The surface covered by this binder lay on ribosome-binding factor A from Eubacteriales, where exposed beta strands sat beside a helix near the end of the target chain. Against it rested a 63-residue minibinder with two helices. Every structure here was modeled, and every effect on binding was an estimate that no experiment had checked.

The target sequence was: MPSNSNRIDRISEEVTRCLAELLPTVKDPRLSGPMLTVVRCEVTGDLRWCKVFLSVLGSYDEKQLKQGLKSASGFLRREVAHRLSLRYTPELIFVLDDSISRGAHISALINKLDIKPDEEDGNDADAQ

The binder started as: SARAERLSKLYPEEVKNAIKIINELKKLYGKGKISKKKLNRIIDYFALVLRLKAEQIAEIAAQ

Predicted starting complex, target first:
Amino acid sequence: MPSNSNRIDRISEEVTRCLAELLPTVKDPRLSGPMLTVVRCEVTGDLRWCKVFLSVLGSYDEKQLKQGLKSASGFLRREVAHRLSLRYTPELIFVLDDSISRGAHISALINKLDIKPDEEDGNDADAQ
Amino acid sequence: SARAERLSKLYPEEVKNAIKIINELKKLYGKGKISKKKLNRIIDYFALVLRLKAEQIAEIAAQ
């Protein structure tokens, strides 16, 4: 039986690719200092929200970056809707990660990547 | 690897931090504290954010 989770995963992957292509085209100077990478997107099952996980390399002002992303979100939403032919475009929530630039400990990085920090070999890591 | 050298000039602390983290992950994997699947996921993350292939990340970490 087809499942809604497969459809949501496909939409999330398509949004990720779309935003990765669009974000470098935004000319807002508040976005031009650091190197921004769209790591992944998570679209909710009701299609109301899209968490956009961004990695940030280099120096930046967090308030300025957030303001630039907020200012660009309308353009990004419209372009995503157009490219993916969506009738309703989810709201974008940007989740920033500068752990590499700050030299964060590995445990903090694991938590931010949703990687379980402690896993026994009793769990089959090769199963889905 | 000309791309990795270019990133080292533009983002030297970030590349240094990534190498440090990858080496710690490899030690944890060697001790059985993380799975191969988790190790590969994190290597893929670094490859993505540093604009490199996973084998280039492994090559850099072996230096």

At the outset, the binder's first helix ran from target M35 and L57 past I100 to I106. Its second helix crossed target T37 and V39 and reached L113 and I115. Each step added mutations to the best design so far, the current lead, and was judged against it.

Step 1, I21→L/K37→R/I42→R/Y45→L, was predicted to destabilize the complex. The variant could not be placed reliably on the target. Binder I21 had packed against target I106 and L109, I42 against L113 and I115, and Y45 had combined broad packing with a hydrogen bond to target D97. K37 had made no lasting contact. Putting a charge among hydrophobic partners or removing the tyrosine could each have hurt, but the mutations were not separated.

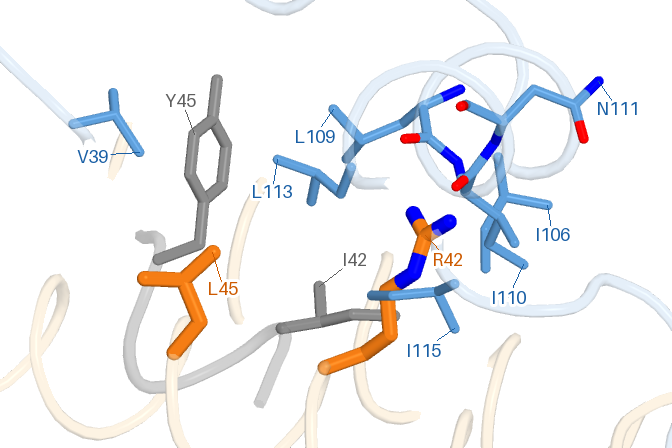
Y45→L and I42→R are overlaid on the earlier pose near target V39, L109, L113 and I115, with old side chains gray, new ones orange and target residues blue. The close-ups each come from a single predicted structure, whose polar contacts are dashed; the discussion ignores those that don't recur across predictions.

Step 2 brought Y11→F/E14→L/N23→D/K53→H, which scored far above the starting design and became the current lead. The binder shifted on the target. Where K53 had found no steady partner, H53 packed against target M35, T37 and S55 and hydrogen-bonded to the latter two, whose hydroxyls suit a polar ring. L14 kept the glutamate's packing on target L57, I100 and S101 without its hydrogen bonds. F11 lost the tyrosine's contacts, while binder L10 now reached target L57, and position 23 stayed off the interface. All four mutations were carried forward, with no way yet to divide the credit.

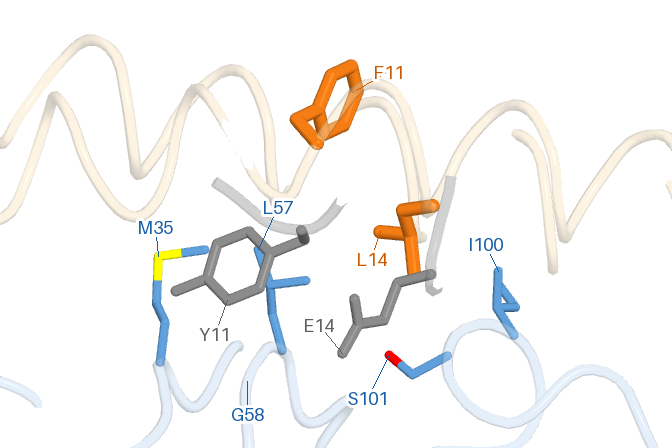
E14→L and Y11→F are shown with target M35, L57, G58, I100 and S101.

In step 3, L52→Q was predicted to be strongly deleterious. The binder's leucine had covered target T37 and V39, whereas glutamine reached only T37, and binder Q56 lost its hydrogen bond to the backbone of target L36. A polar amide was probably a poor cover for the valine.

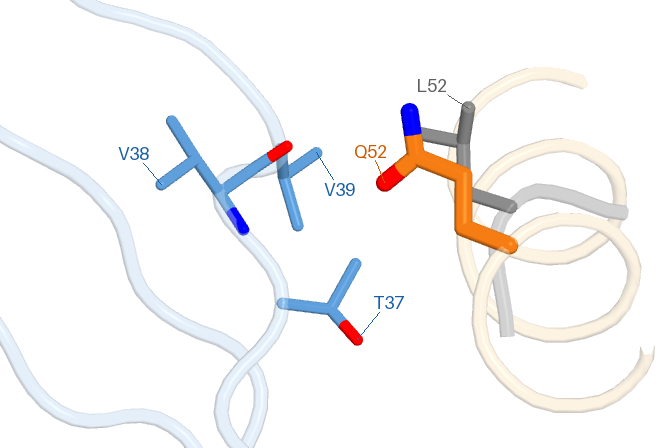
L52→Q is shown beside target T37, V38 and V39.

R6→S/I21→M/H53→T/Q56→L, step 4, scored far below the current lead. No dependable binding arrangement emerged. Binder R6 had only grazed target G33, and I21 had rested on G103 and I106. H53 and Q56, however, had together supplied hydrogen bonds to target L36, T37 and S55. Leucine has no side-chain group for such bonds and threonine has less reach than histidine, so disruption of this network was one plausible cause.

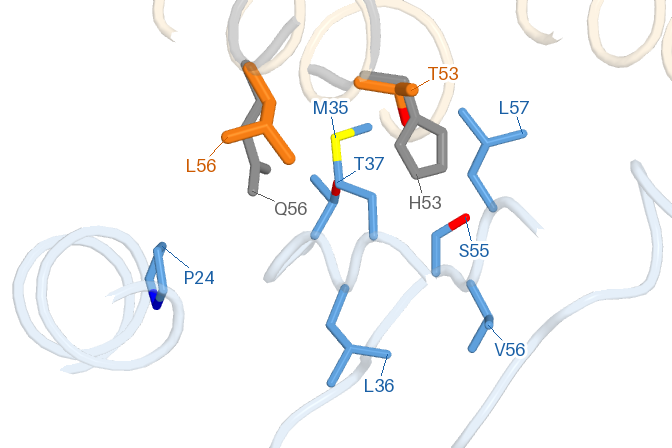
H53→T and Q56→L are superimposed on the earlier pose, near target M35, L36, T37 and S55.

Step 5 tried L52→T, and the model predicted a sharply destabilized complex. Like glutamine, threonine kept target T37 but lost V39, and the bond from binder Q56 to the target L36 backbone again disappeared. A short, partly polar side chain apparently could not stand in for leucine.

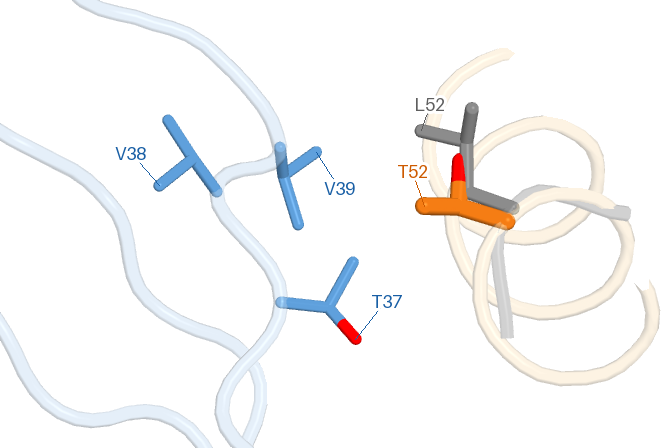
L52→T is drawn with target T37, V38 and V39.

With H53→I in step 6, the design scored far below the current lead. The model no longer settled on a trustworthy pose. Isoleucine offered hydrophobic bulk for target M35 but no side-chain hydrogen bonds for T37 or S55. This single mutation pointed to binder H53 as an anchor.

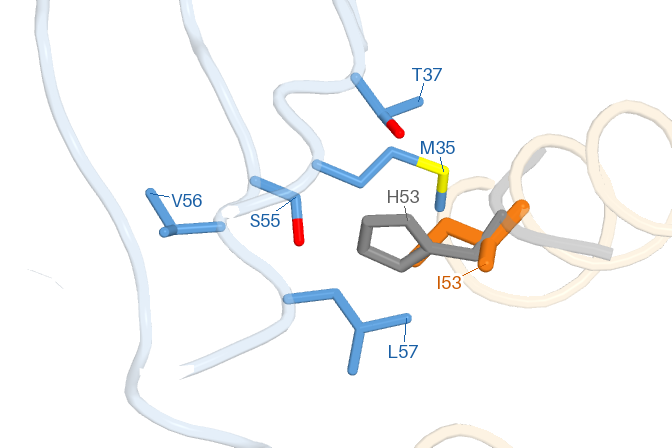
H53→I is overlaid on the earlier pose, facing target M35, T37 and S55.

Step 7, R6→H, was predicted to be beneficial, and the current lead took it up. Arginine had brushed target G33, while histidine had no steady partner. Binder R3 gained a hydrogen bond to the G33 backbone, and binder L52 lost touch with target T37. Any benefit was presumably indirect.

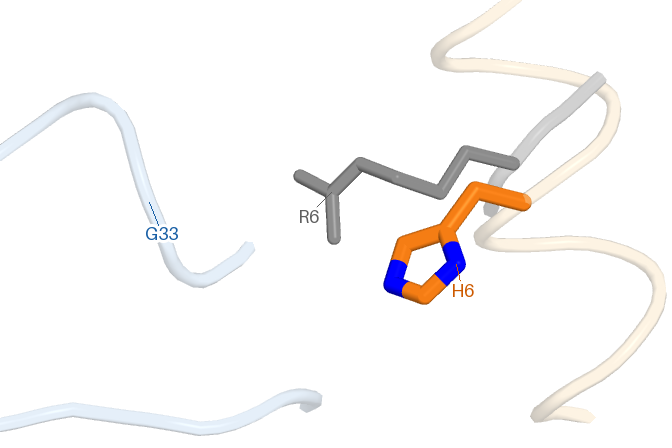
R6→H is shown near target G33.

Y45→F, in step 8, was predicted to destabilize the complex severely. Removing the binder tyrosine's hydroxyl removed its hydrogen bond to target D97. The phenylalanine packed on target V39 and binder L52 regained T37, but neither compensated. The aspartate seemed to need a hydrogen-bond donor, which an aromatic ring alone could not supply.

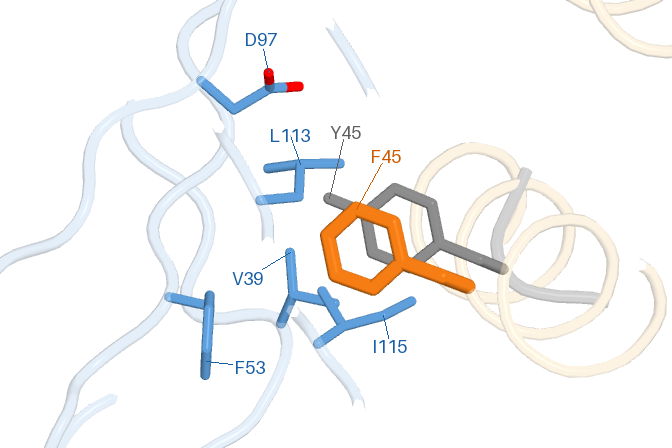
Y45→F is shown among target V39, F53, D97, L113 and I115.

Step 9 made P12→I, which scored above the current lead and was carried forward. Neither residue held a steady contact with the target. Proline lacks the backbone NH that helices use for hydrogen bonding, so replacing it may have made the binder's first helix more regular. Farther along, binder I21 gained packing on target I100, while N17 lost its bonds to the I100 and S101 backbone and its contact with G103.

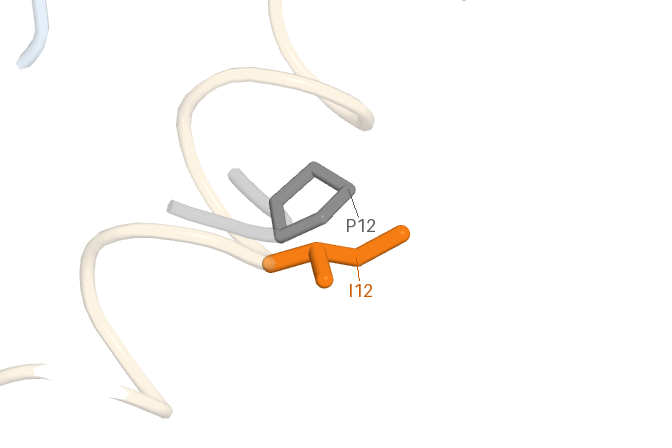
P12→I is shown with no target residue close enough to draw.

For step 10, I21→Y/D23→R/F46→Y/H53→R, the prediction was strongly deleterious. The binder's placement became uncertain. Binder I21 and F46 had both packed on target I100, and D23 had been free of contacts. A bulky tyrosine at 21 might have crowded the interface, and a long, flexible arginine might have fitted poorly between target T37 and S55, but neither was tested alone.

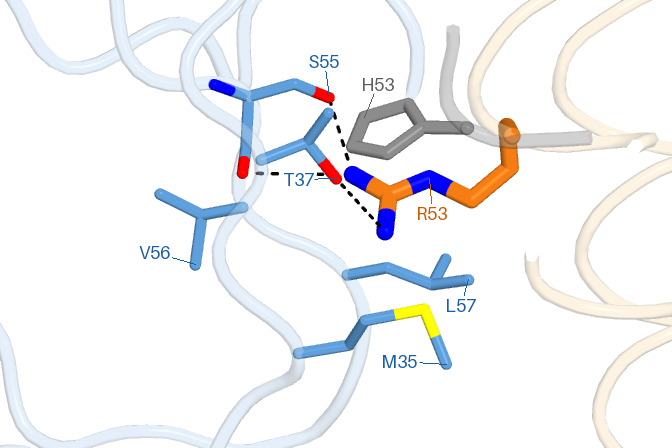
H53→R is drawn with target M35, T37, S55 and L57.

Step 11 applied H6→R and scored level with the current lead, so histidine stayed. Arginine again grazed target G33, and binder R3 lost its bond there, alongside a few other small contact changes. Since this reversal carried no clear cost, the gain in step 7 looked uncertain or dependent on context.

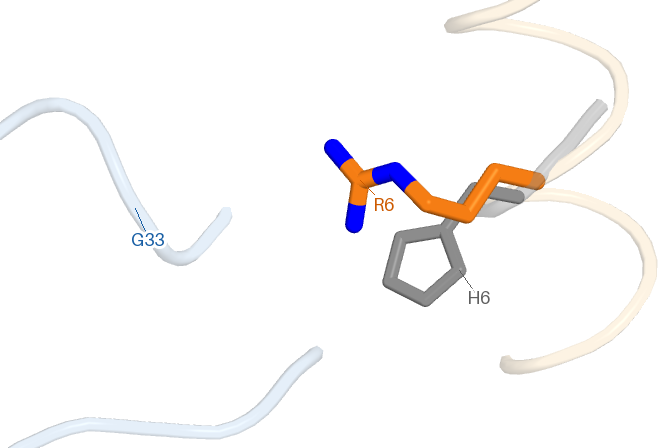
H6→R is shown beside target G33.

In step 12, L52→M was predicted to be deleterious, though less so than glutamine or threonine had been. Methionine kept the binder's contact with target V39 and added T37, so the contacts did not explain the loss. Perhaps leucine's branched, less flexible shape fitted better.

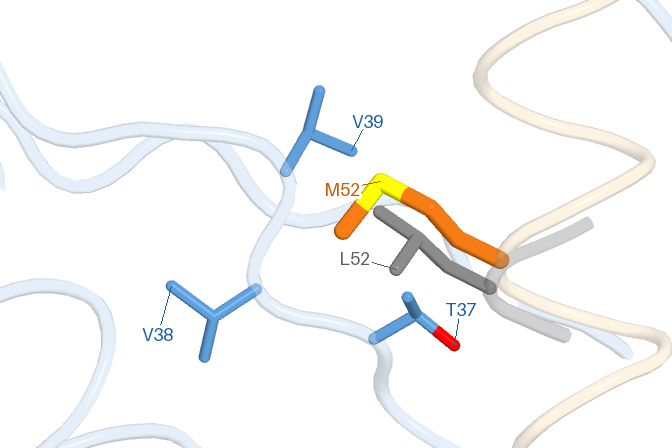
L52→M is shown against target T37, V38 and V39.

H53→L followed in step 13 and was predicted to destabilize the complex greatly. As with isoleucine, no convincing pose remained. A second purely hydrophobic replacement strengthened the inference that target T37 and S55 needed a polar partner on the binder.

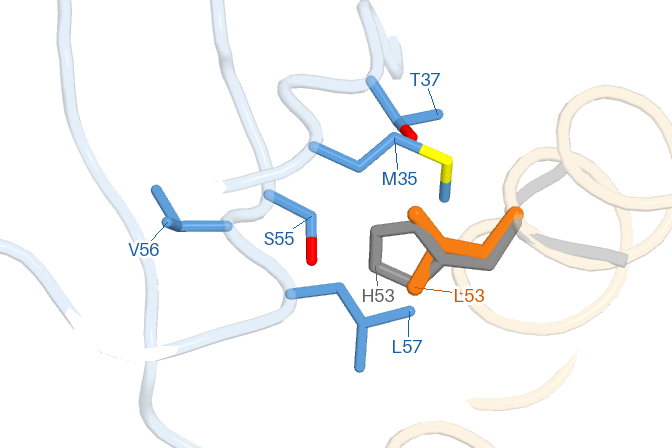
H53→L is laid over the earlier pose, near target M35, T37 and S55.

Step 14, K33→L, was predicted to be neutral and was not kept. Neither side chain on this binder loop engaged the target steadily. Binder I21 lost its packing on target I100, at no evident cost.

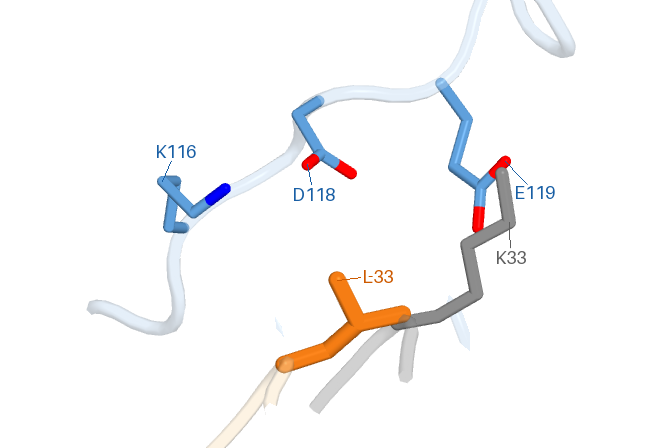
K33→L is shown with target K116, D118 and E119.

Step 15 combined L14→E/D23→R/D44→S/F46→Y and scored about even with the current lead, which stayed in place. Binder E14 packed on target L57, I100 and S101 as leucine had, and Y46 kept the phenylalanine's contact with I100. Positions 23 and 44 remained off the interface, while binder N17 regained backbone hydrogen bonds and I21 lost packing. Unless effects canceled, L14 and D23 had contributed little to step 2, and suspicion in step 10 moved toward positions 21 and 53.

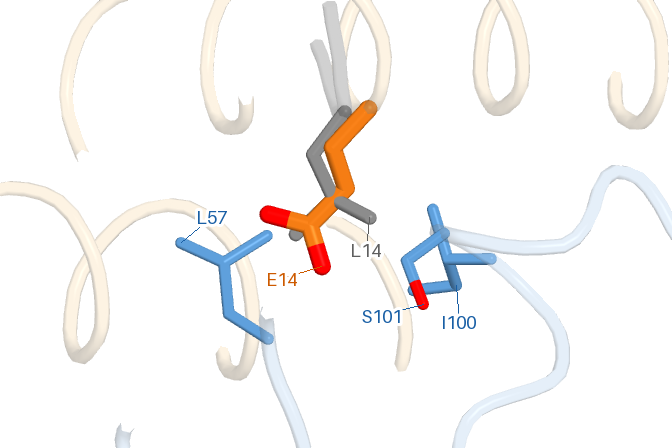
L14→E is drawn with target L57, I100 and S101.

L7→A, step 16, scored below the current lead. The binder's leucine had covered target M35 and L57, but alanine only skimmed L57, and binder R3 lost its bond to target G33. New hydrogen bonds from binder N17 did not make up the difference, suggesting that this hydrophobic patch needed a larger side chain.

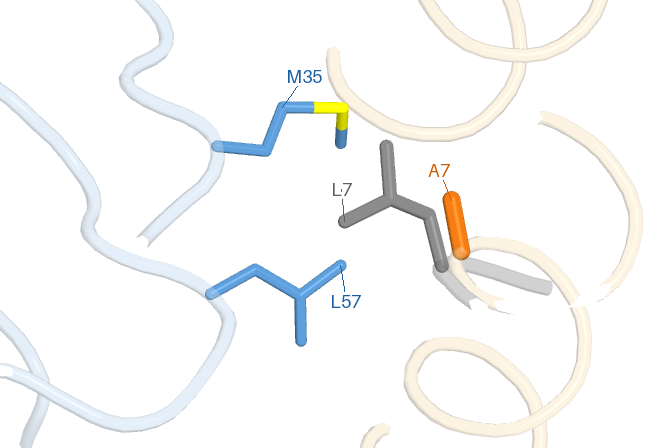
L7→A is shown beside target M35 and L57.

In step 17, K38→R was predicted to leave the complex about as stable as before, and lysine was retained. The binder's arginine reached target I110, where lysine had no steady contact, but this peripheral touch brought no clear benefit.

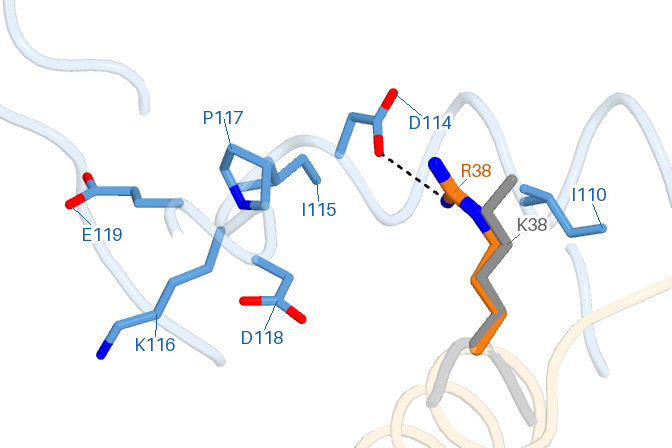
K38→R is shown near target I110 and residues D114 through E119.

Step 18, L10→A/L48→R/L52→A/H53→K, was predicted to be highly deleterious. The pose shifted. Binder A10 still touched target L57, and R48 packed on V39 and R40, bringing like charges close. A52 lost V39 and only grazed T37 and V38. K53 did hydrogen-bond to target T37 and S55, so those bonds alone did not guarantee a favorable prediction. Thinner packing and charge repulsion were both possible causes.

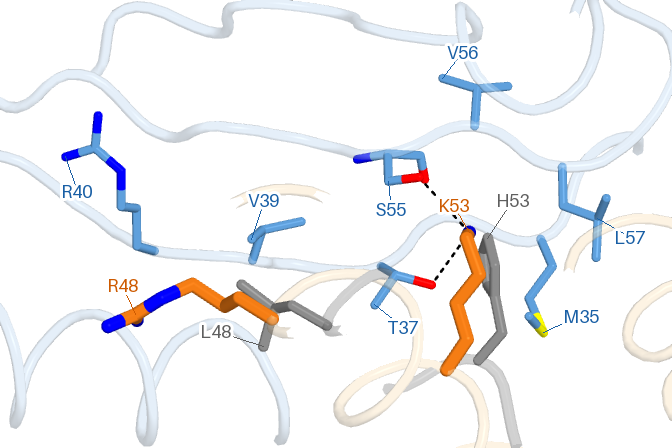
H53→K and L48→R are shown with target M35, T37, V39, R40 and S55.

Step 19, K33→E, was predicted to be neutral, leaving the current lead unchanged. Neither residue made a lasting target contact, and this binder loop position seemed as indifferent to charge reversal as it had been to leucine.

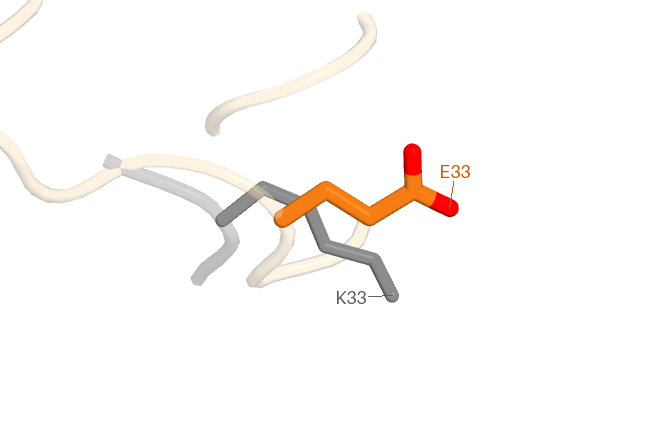
K33→E is shown with no target residue within drawing range.

The best design overall was therefore the one from step 9, carrying R6→H/Y11→F/P12→I/E14→L/N23→D/K53→H. It scored far above the start, and its interface was modeled with confidence.

Its sequence was: SARAEHLSKLFIELVKNAIKIIDELKKLYGKGKISKKKLNRIIDYFALVLRLHAEQIAEIAAQ

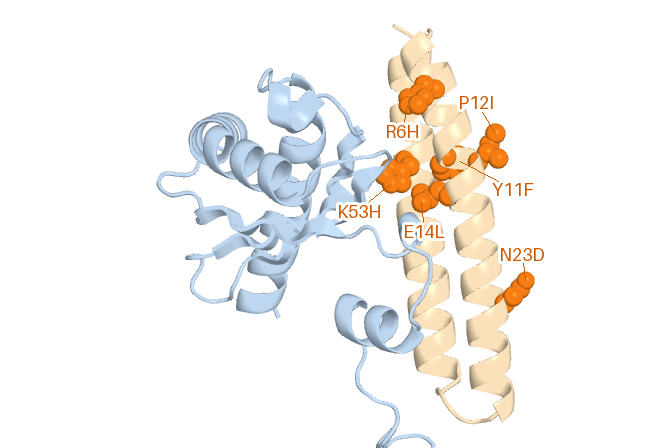
The whole final complex is shown with the target pale blue, the binder pale orange and side chains that differ from the start as orange spheres.

Taken together, the predictions favored two polar anchors on the binder's second helix: histidine at 53 for target T37 and S55, and tyrosine at 45 for target D97. Binder Q56 added hydrogen bonds at target L36 and T37, although it was never changed alone. Around these, the predictions favored leucine at 52 over target V39 and leucine at 7 over target M35 and L57. Binder I21, I42 and L48 provided further hydrophobic cover, but were only tested in groups.

Binder positions 14 and 46 appeared more tolerant, as did 23, 33, 38 and 44 outside the main interface, and isoleucine was preferred to proline within the first helix. What the predictions argued against was a purely hydrophobic residue at 53, loss of the hydroxyl at 45, a small or polar residue at 52, and trimming the leucine at 7.